Designing a nanobody against an anti-sigma factor antagonist

Let us start with a phenylalanine. It sits on a helix of our target, an anti-sigma factor antagonist from Bacillales, and offers a binder a broad, nonpolar ring to lean against. The structures and binding effects we discuss are all calculated, and none is measured.

The target sequence is: MEQKTAALQVTEKDSYVILGFSGHLQYGSMEELKKRLQSILQKEDSSFILDMSKVQNIDSTGFGLIVNFAKKVSLKKEKIVIIIVDDFVRKLFSISQCDRIFPIVDSEAAAFKMLQHHVETELTVDEY

Our starting nanobody is: DVQLQESGGGSVQAGGSLTLSCTASGLTFDLYFLGWYRQAPGKERELIATIASPRKAAYKDSVQGRFIITRDNTGDNTKSTVTLQMNRLKPEDTAVYYCNTLNLFTGENTWGQGTRVTVSS

This is the structural model for those sequences.
Amino acid sequence: MEQKTAALQVTEKDSYVILGFSGHLQYGSMEELKKRLQSILQKEDSSFILDMSKVQNIDSTGFGLIVNFAKKVSLKKEKIVIIIVDDFVRKLFSISQCDRIFPIVDSEAAAFKMLQHHVETELTVDEY
Amino acid sequence: DVQLQESGGGSVQAGGSLTLSCTASGLTFDLYFLGWYRQAPGKERELIATIASPRKAAYKDSVQGRFIITRDNTGDNTKSTVTLQMNRLKPEDTAVYYCNTLNLFTGENTWGQGTRVTVSS
């Protein structure tokens, strides 16, 4: 049961990893998820898709965790794409201007296309 | 090293208004979210409004249009005051309200001690 808990499903592909988040990324539920993300970051030099399409609730503690992970991946010069479908989650990325730093898409298919085209010097979301 | 001082709160009849205030000190030049959470009896703590700059705020649907979050910095860049104007209060707004800061560069959250708001019908 994912109500009031945060969960993570890891799916490894040949050249990237999908991190599927679900449940409640909120105050009081983040400790195990934080430990798992730290371990993944230490073990993986890989590109990531952060799939947030099944997140039921998020607050600033959950948002902070996601953004901190994304920044650390970017510091390693690895690619990251974030899947967001919920309007409130998208708003948090907008008011923080993190949507100007990290590519945000609304589907796994769009995320995959974005990762394939990151080898170019410029990307535009309009081309997908 | 961020410290939060909350004020406001109290009891009010349904339809009334209250203003909560939170002064954050010890801020750096990093980008911060300042916001308000609430925890109603028997429920989980939930974010209801957050603000990154005077014109960039987000609200949960349950308070959109009734609550207004504003942020003002003093002349000292290490301080900021965030205010939650709560209008047309309903009994379901009864909760303990917590000020929170998120440092967006470090990921650190800091919490206030909580301020009780009671709305009677």
């Amino acid at each position: 049961m994912e109500q009031k808990t945060a969960a993570l499903q890891v799916t490894e592909k040949d050249s990237y990893v999908i991190l599927g988040f679900s449940g409640h990324l909120q105050y009081g539920s983040m400790e195990e998820l934080k430990k798992r993300l730290q371990s993944i970051l230490q073990k993986e030099d890989s590109s990531f898709i952060l799939d947030m399409s099944k997140v039921q609730n998020i607050d600033s503690t959950g948002f902070g965790l996601i953004v901190n992970f994304a920044k650390k991946v970017s510091l390693k010069k690895e690619k990251i794409v974030i899947i967001i479908v919920d309007d409130f989650v998208r708003k948090l990325f907008s008011i923080s201007q993190c949507d100007r730093i990290f590519p945000i898409v609304d589907s796994e298919a769009a995320a995959f296309k974005m990762l394939q085209h990151h080898v170019e010097t410029e990307l535009t979301v309009d081309e997908y | 090293d961020v410290q939060l001082q909350e004020s406001g709160g109290g009891s009010v009849q349904a339809g009334g208004s209250l203003t909560l205030s939170c002064t954050a000190s010890g801020l750096t030049f990093d980008l911060y979210f300042l916001g308000w959470y609430r925890q109603a009896p028997g429920k989980e703590r939930e974010l209801i409004a957050t603000i990154a700059s005077p014109r960039k705020a987000a609200y949960k649907d349950s308070v959109q249009g009734r609550f207004i979050i504003t942020r003002d910095n003093t002349g000292d860049n290490t301080k900021s005051t965030v205010t939650l104007q709560m209008n047309r209060l309903k009994p379901e707004d009864t909760a303990v309200y917590y000020c929170n800061t998120l440092n967006l560069f470090t990921g650190e959250n800091t919490w206030g001690q909580g301020t009780r708001v009671t709305v009677s019908s």

We number sequentially along each chain, without an antibody scheme. That phenylalanine is the target's F63, with S60, T61 and G64 nearby and a second helical stretch supplying L92, I95 and S96. The nanobody meets this surface with both its CDR loops and its framework. Each variant is built on the best design so far and compared with it.

1. We begin with T to S at position 50, in CDR2. The predicted interface is worse than that of the starting design, which we keep. Either side chain only grazes the target's L92 and I95, so the contacts do not explain the loss.

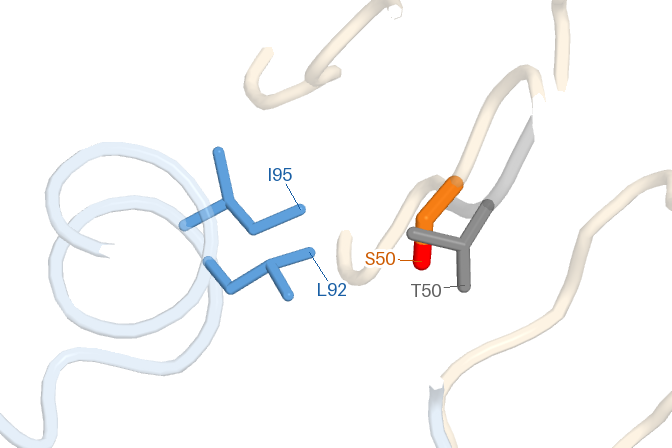
T to S at position 50 near the target's L92 and I95, with the old side chain gray, the new one orange and target residues blue. In every panel, a dashed line is a polar contact in that particular model; the text follows the consensus of the predictions, so the two can differ.

2. Next come F to I at position 33, in CDR1, and N to L at position 100, in CDR3. In binding terms, this variant is predicted to be badly impaired, and we drop it. The binder's F33 lay against the target's F63, I95 and S96, while its N100 hydrogen-bonded to the target's S60. The variant cannot be placed reliably. Losing either the ring or the polar amide could be responsible.

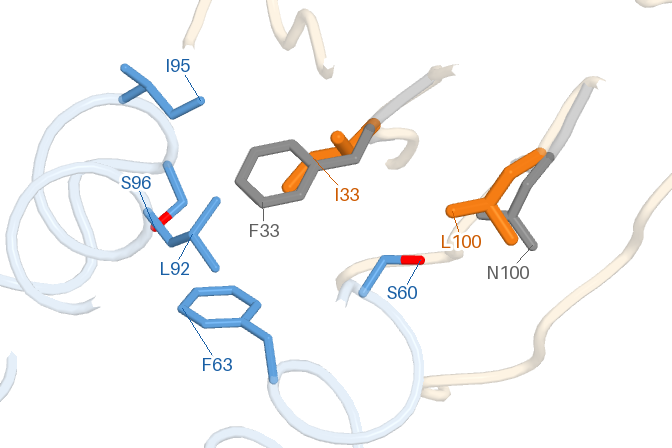
F to I at position 33 and N to L at position 100, laid onto the earlier pose, with the target's S60, F63 and I95.

3. Now take L to V at position 31, in CDR1, with N to K at position 109, in CDR3. What they do, in the model, is sharply reduce binding, so neither stays. The leucine touched the target's S96, and the asparagine bonded to its S60 and rested against its T61. No dependable arrangement emerges, though a long, charged lysine may fit poorly beside those small residues.

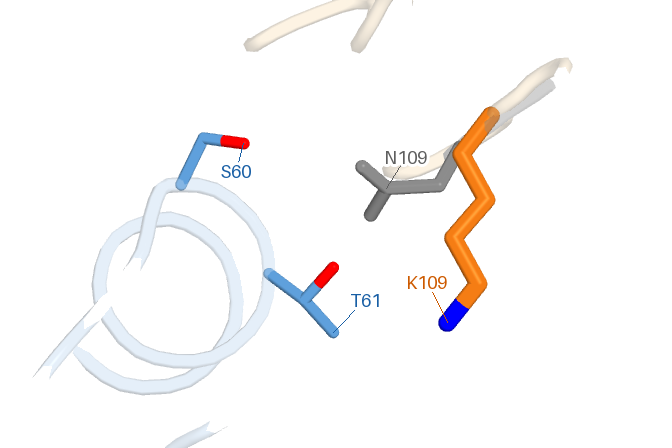
N to K at position 109, with the target's S60 and T61.

4. Should we change A to L at position 52, in CDR2, recognition is expected to deteriorate, so alanine remains. The leucine only brushes the target's I95 and S96, while the binder's L31 and L104 both lose their contact with that serine. The extra bulk may displace its neighbours.

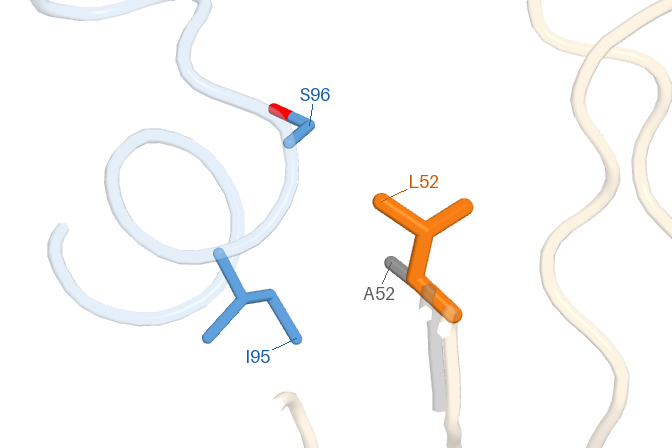
A to L at position 52, with the target's I95 and S96.

5. With K to I at position 56 and A to E at position 57, both in CDR2, predicted binding is far weaker, and we discard the pair. The lysine lay along the target's I95, and the alanine skimmed its K91 and I95. A glutamate near a lysine sounds attractive, but the variant finds no clear binding position, and we cannot separate the two replacements.

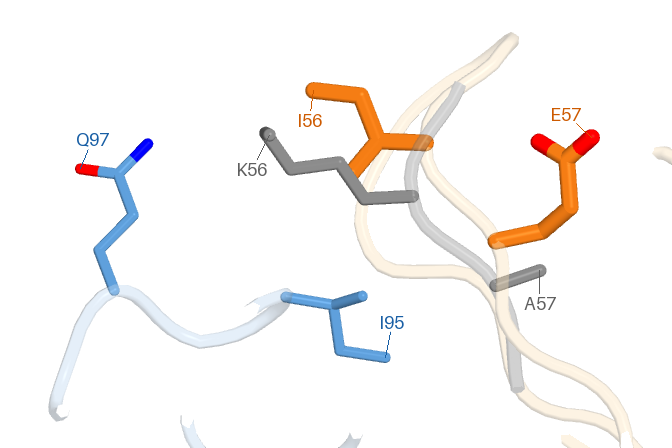
K to I at position 56 and A to E at position 57, with the target's I95 and Q97.

6. Consider F to H at position 33 with L to K at position 102, in CDR3. The interface is likely much worse, and we keep the starting design. The phenylalanine covered the target's F63, I95 and S96, and the leucine its S60 and G64. The variant's placement is uncertain, perhaps because both replacements bring polar groups where hydrocarbon was tucked away.

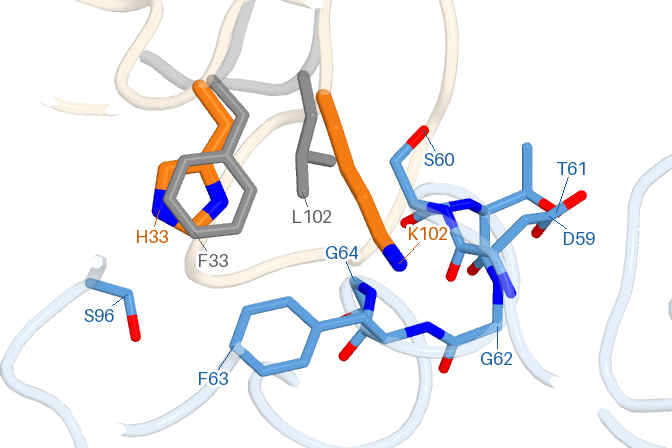
F to H at position 33 and L to K at position 102, laid onto the earlier pose, with the target's S60, F63, G64 and S96.

7. We turn to L to R at position 31. Predicted binding is improved, and this becomes the best design so far. Leucine simply touched the target's S96, whereas arginine hydrogen-bonds to that residue's backbone and lies against the target's Q97. Its reach and its hydrogen-bond donors plausibly suit this polar edge, even though the binder's A58 loses contact with the target's K91.

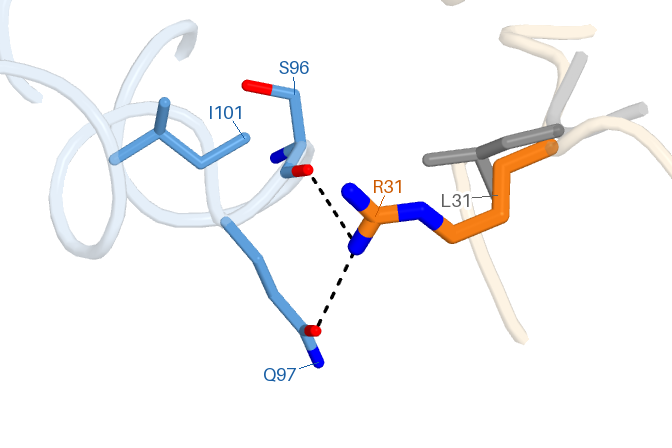
L to R at position 31, with the target's S96, Q97 and I101.

8. Here we have R to S at position 31 and L to N at position 104, in CDR3. Their computed effect is a large cut in binding, so both are dropped. Serine makes no lasting contact where arginine reached the target's S96 and Q97. Asparagine gives up leucine's hold on the target's F63 and S96, and only grazes its V67 and C98. The binder's Y37 also loses a hydrogen bond to the target's D59. Either replacement could account for the decline.

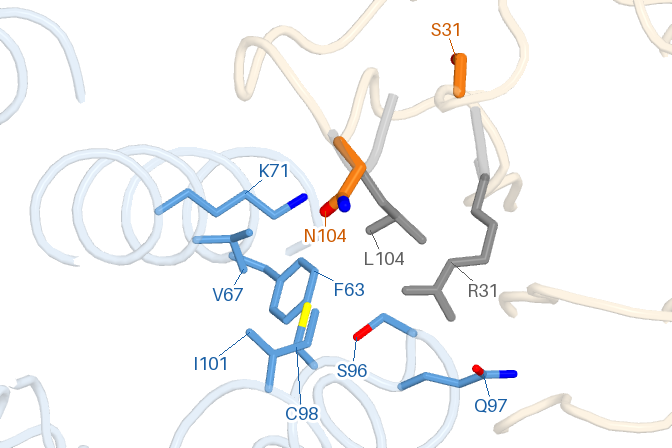
R to S at position 31 and L to N at position 104, with the target's F63, S96 and Q97.

9. If we make A to D at position 57 and N to D at position 109, recognition should continue about unaltered, by prediction, and we adopt neither. Position 57 stays at the fringe of the target's K91 and I95. Position 109 loses its bond to the target's S60 and only skims T61, while the binder's Y37 gains a bond to that threonine's backbone. These changes may offset each other.

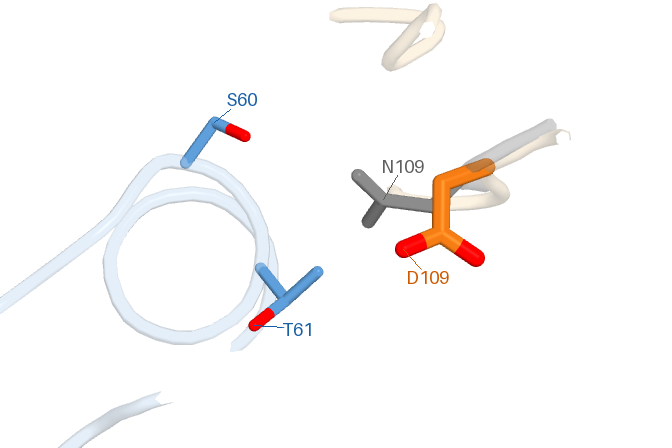
N to D at position 109, with the target's S60 and T61.

10. With G to S at position 107, in CDR3, modelled binding is about the same, and glycine stays. Glycine hardly reached the target's G64, while serine bonds to its backbone and touches N68 too. The binder's Y37 gains a bond to the backbone of the target's T61, but the binder's N109 loses its bond to the target's S60. New hydrogen bonds need not bring a net gain.

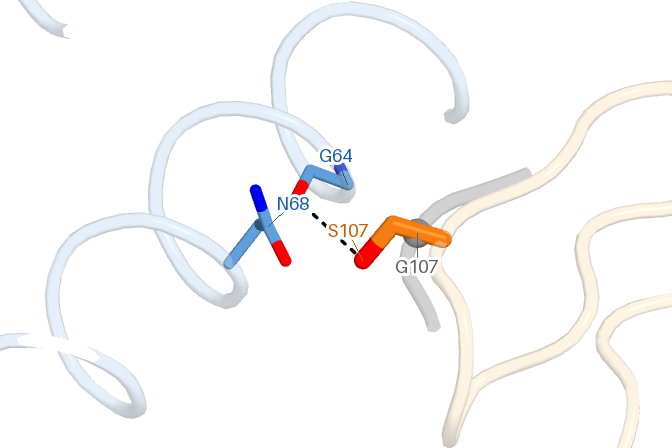
G to S at position 107, with the target's G64 and N68.

11. Next are A to T at position 57 and L to Q at position 102. The computed interface is far worse, and we set them aside. The alanine was peripheral, but the leucine sat against the target's S60 and G64, and the variant has no trustworthy placement. As with lysine earlier, a polar group at 102 is a suspect, though both came with a second replacement.

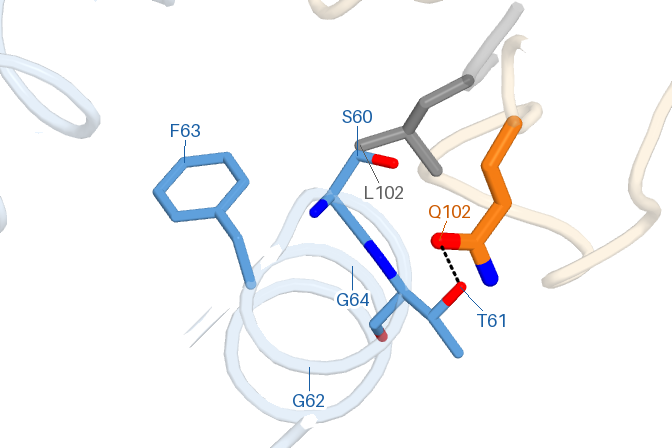
L to Q at position 102, with the target's S60, T61, F63 and G64.

12. Now come F to D at position 105 and G to F at position 107, both in CDR3. For binding, the prediction is an improvement, and we carry both forward. The old phenylalanine only brushed the target's N68 and K71, while the aspartate makes a backbone hydrogen bond to K71. The new phenylalanine spreads across the target's G64, V67, N68 and K71, plausibly covering helix surface that glycine left bare. The binder's L104 loses contact with the target's F63, and we cannot credit either replacement alone.

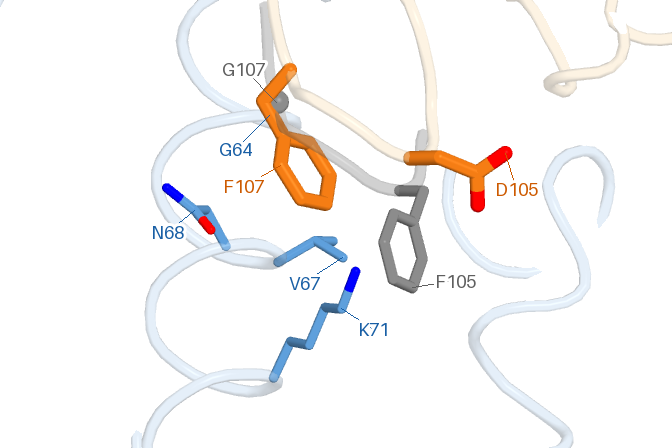
F to D at position 105 and G to F at position 107, with the target's G64, V67, N68 and K71.

13. What F to Y at position 33 does, according to the calculation, is greatly reduce binding, so phenylalanine stays. Tyrosine keeps the contacts with the target's F63, L92, I95 and S96, and even adds hydrogen bonds to the backbone of L92 and S96. The contacts alone do not explain the loss. Perhaps burying a hydroxyl in a tight space costs more than those bonds repay.

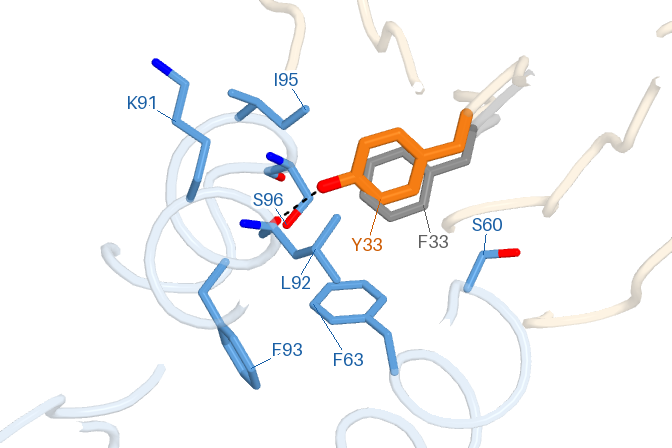
F to Y at position 33, with the target's F63, L92, I95 and S96.

14. Should we instead change F to V at position 33, predicted recognition deteriorates severely, and we reject it. Valine only grazes the target's I95 and no longer reaches its F63, L92 or S96. New contacts from the binder's T50, L102 and N109 do not compensate. Being nonpolar seems insufficient here without the size to fill the space.

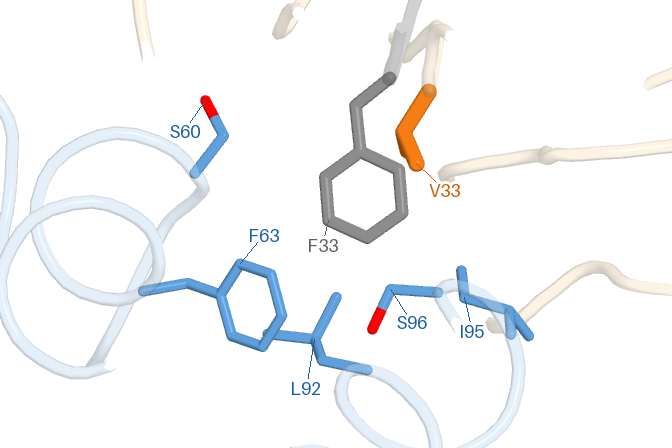
F to V at position 33, with the target's F63, L92, I95 and S96.

15. With L to V at position 102 and N to V at position 109, binding is predicted to be stronger, and this is now the best design so far. Position 102 shifts from the target's S60 and G64 to its S60 and T61. Position 109, by now only loosely engaged, settles against that same threonine. The binder's K60 also gains a bond to the backbone of the target's I58. Compact nonpolar side chains may suit this spot, though neither valine is tested alone.

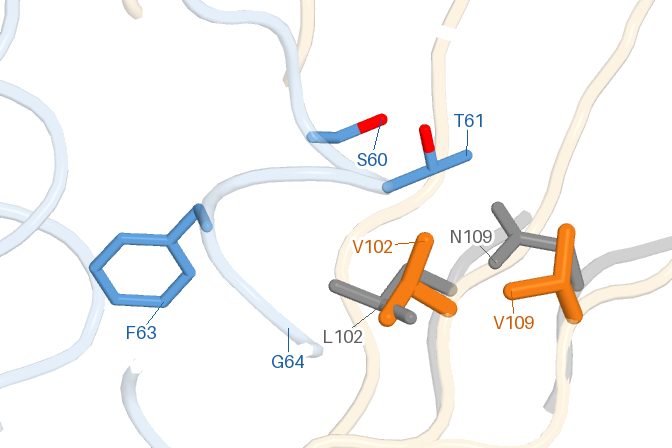
L to V at position 102 and N to V at position 109, with the target's S60, T61 and G64.

16. Take F to V at position 33 together with L to F at position 104. The interface is expected to be much worse, and we keep neither. The binder's F33 and L104 both pressed against the target's F63 and S96, and the variant has no convincing placement. Valine at 33 was already costly alone, so we learn little about phenylalanine at 104.

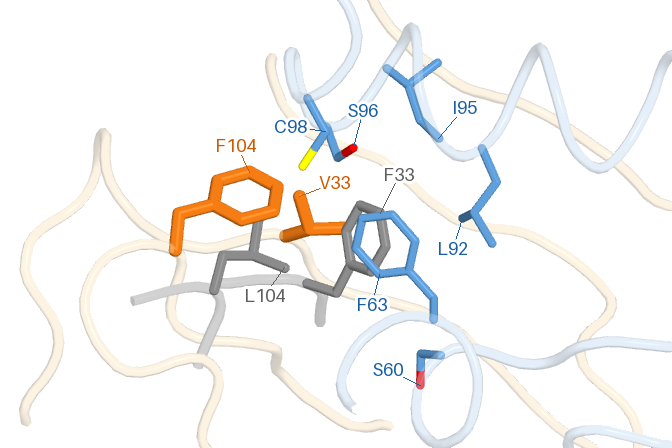
F to V at position 33 and L to F at position 104, with the target's F63, I95 and S96.

17. Consider F to W at position 33 with D to P at position 105. Modelled binding is heavily impaired, and the pair is dropped. Tryptophan touches the same target residues as phenylalanine, but proline loses the backbone bond to the target's K71. The binder's Y37, K60 and N100 also lose hydrogen bonds to the target. A larger ring may push the partners apart, or proline may distort CDR3.

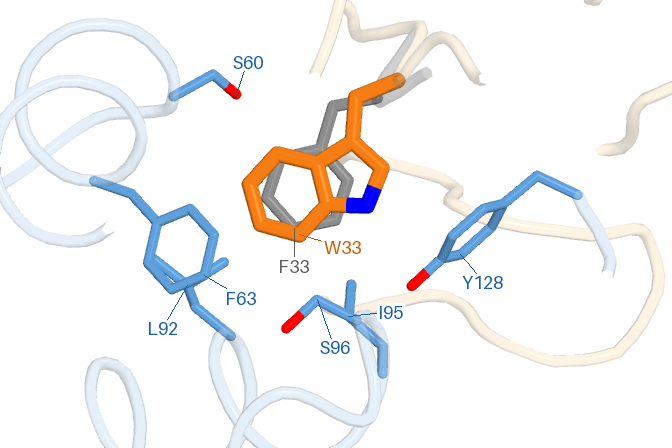
F to W at position 33, with the target's F63, L92, I95 and S96.

The best design overall is variant 15, carrying R31, V102, D105, F107 and V109. It is predicted to bind far better than the start, with a confidently modelled interface.

Its sequence is: DVQLQESGGGSVQAGGSLTLSCTASGLTFDRYFLGWYRQAPGKERELIATIASPRKAAYKDSVQGRFIITRDNTGDNTKSTVTLQMNRLKPEDTAVYYCNTVNLDTFEVTWGQGTRVTVSS

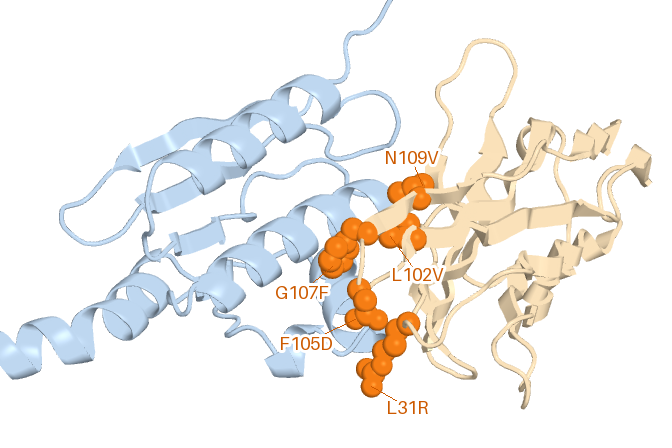
The final complex, with the target pale blue, the binder pale orange and side chains that differ from the start as orange spheres.

So what does this target want? Above all, the predictions favor phenylalanine at binder position 33, among the target's S60, F63, L92, I95 and S96, with the binder's L104 alongside. They favor small nonpolar side chains at 102 and 109, near the target's T61, and an aromatic ring at 107 paired with aspartate at 105, along the helix from G64 to K71. Arginine at 31 helps when introduced, although its contacts are not evident in the final model.

Around these, the binder's Y37, K60 and N100 supply hydrogen bonds to the target's stretch from N57 to T61. The binder's R45 and W111 rest against the target's Y27, its L47 against D59 and F88, and its K56 against I95. Most of these supporting positions were never varied.

The predictions argue against shrinking the side chain at 33 or adding a hydroxyl to it, against bulk at 52, and against serine at 50. More tentatively, since the evidence comes from pairs, they disfavor polar side chains at 102 and 104, lysine at 109 and proline at 105. Throughout, a snug fit appears to matter more than an extra hydrogen bond.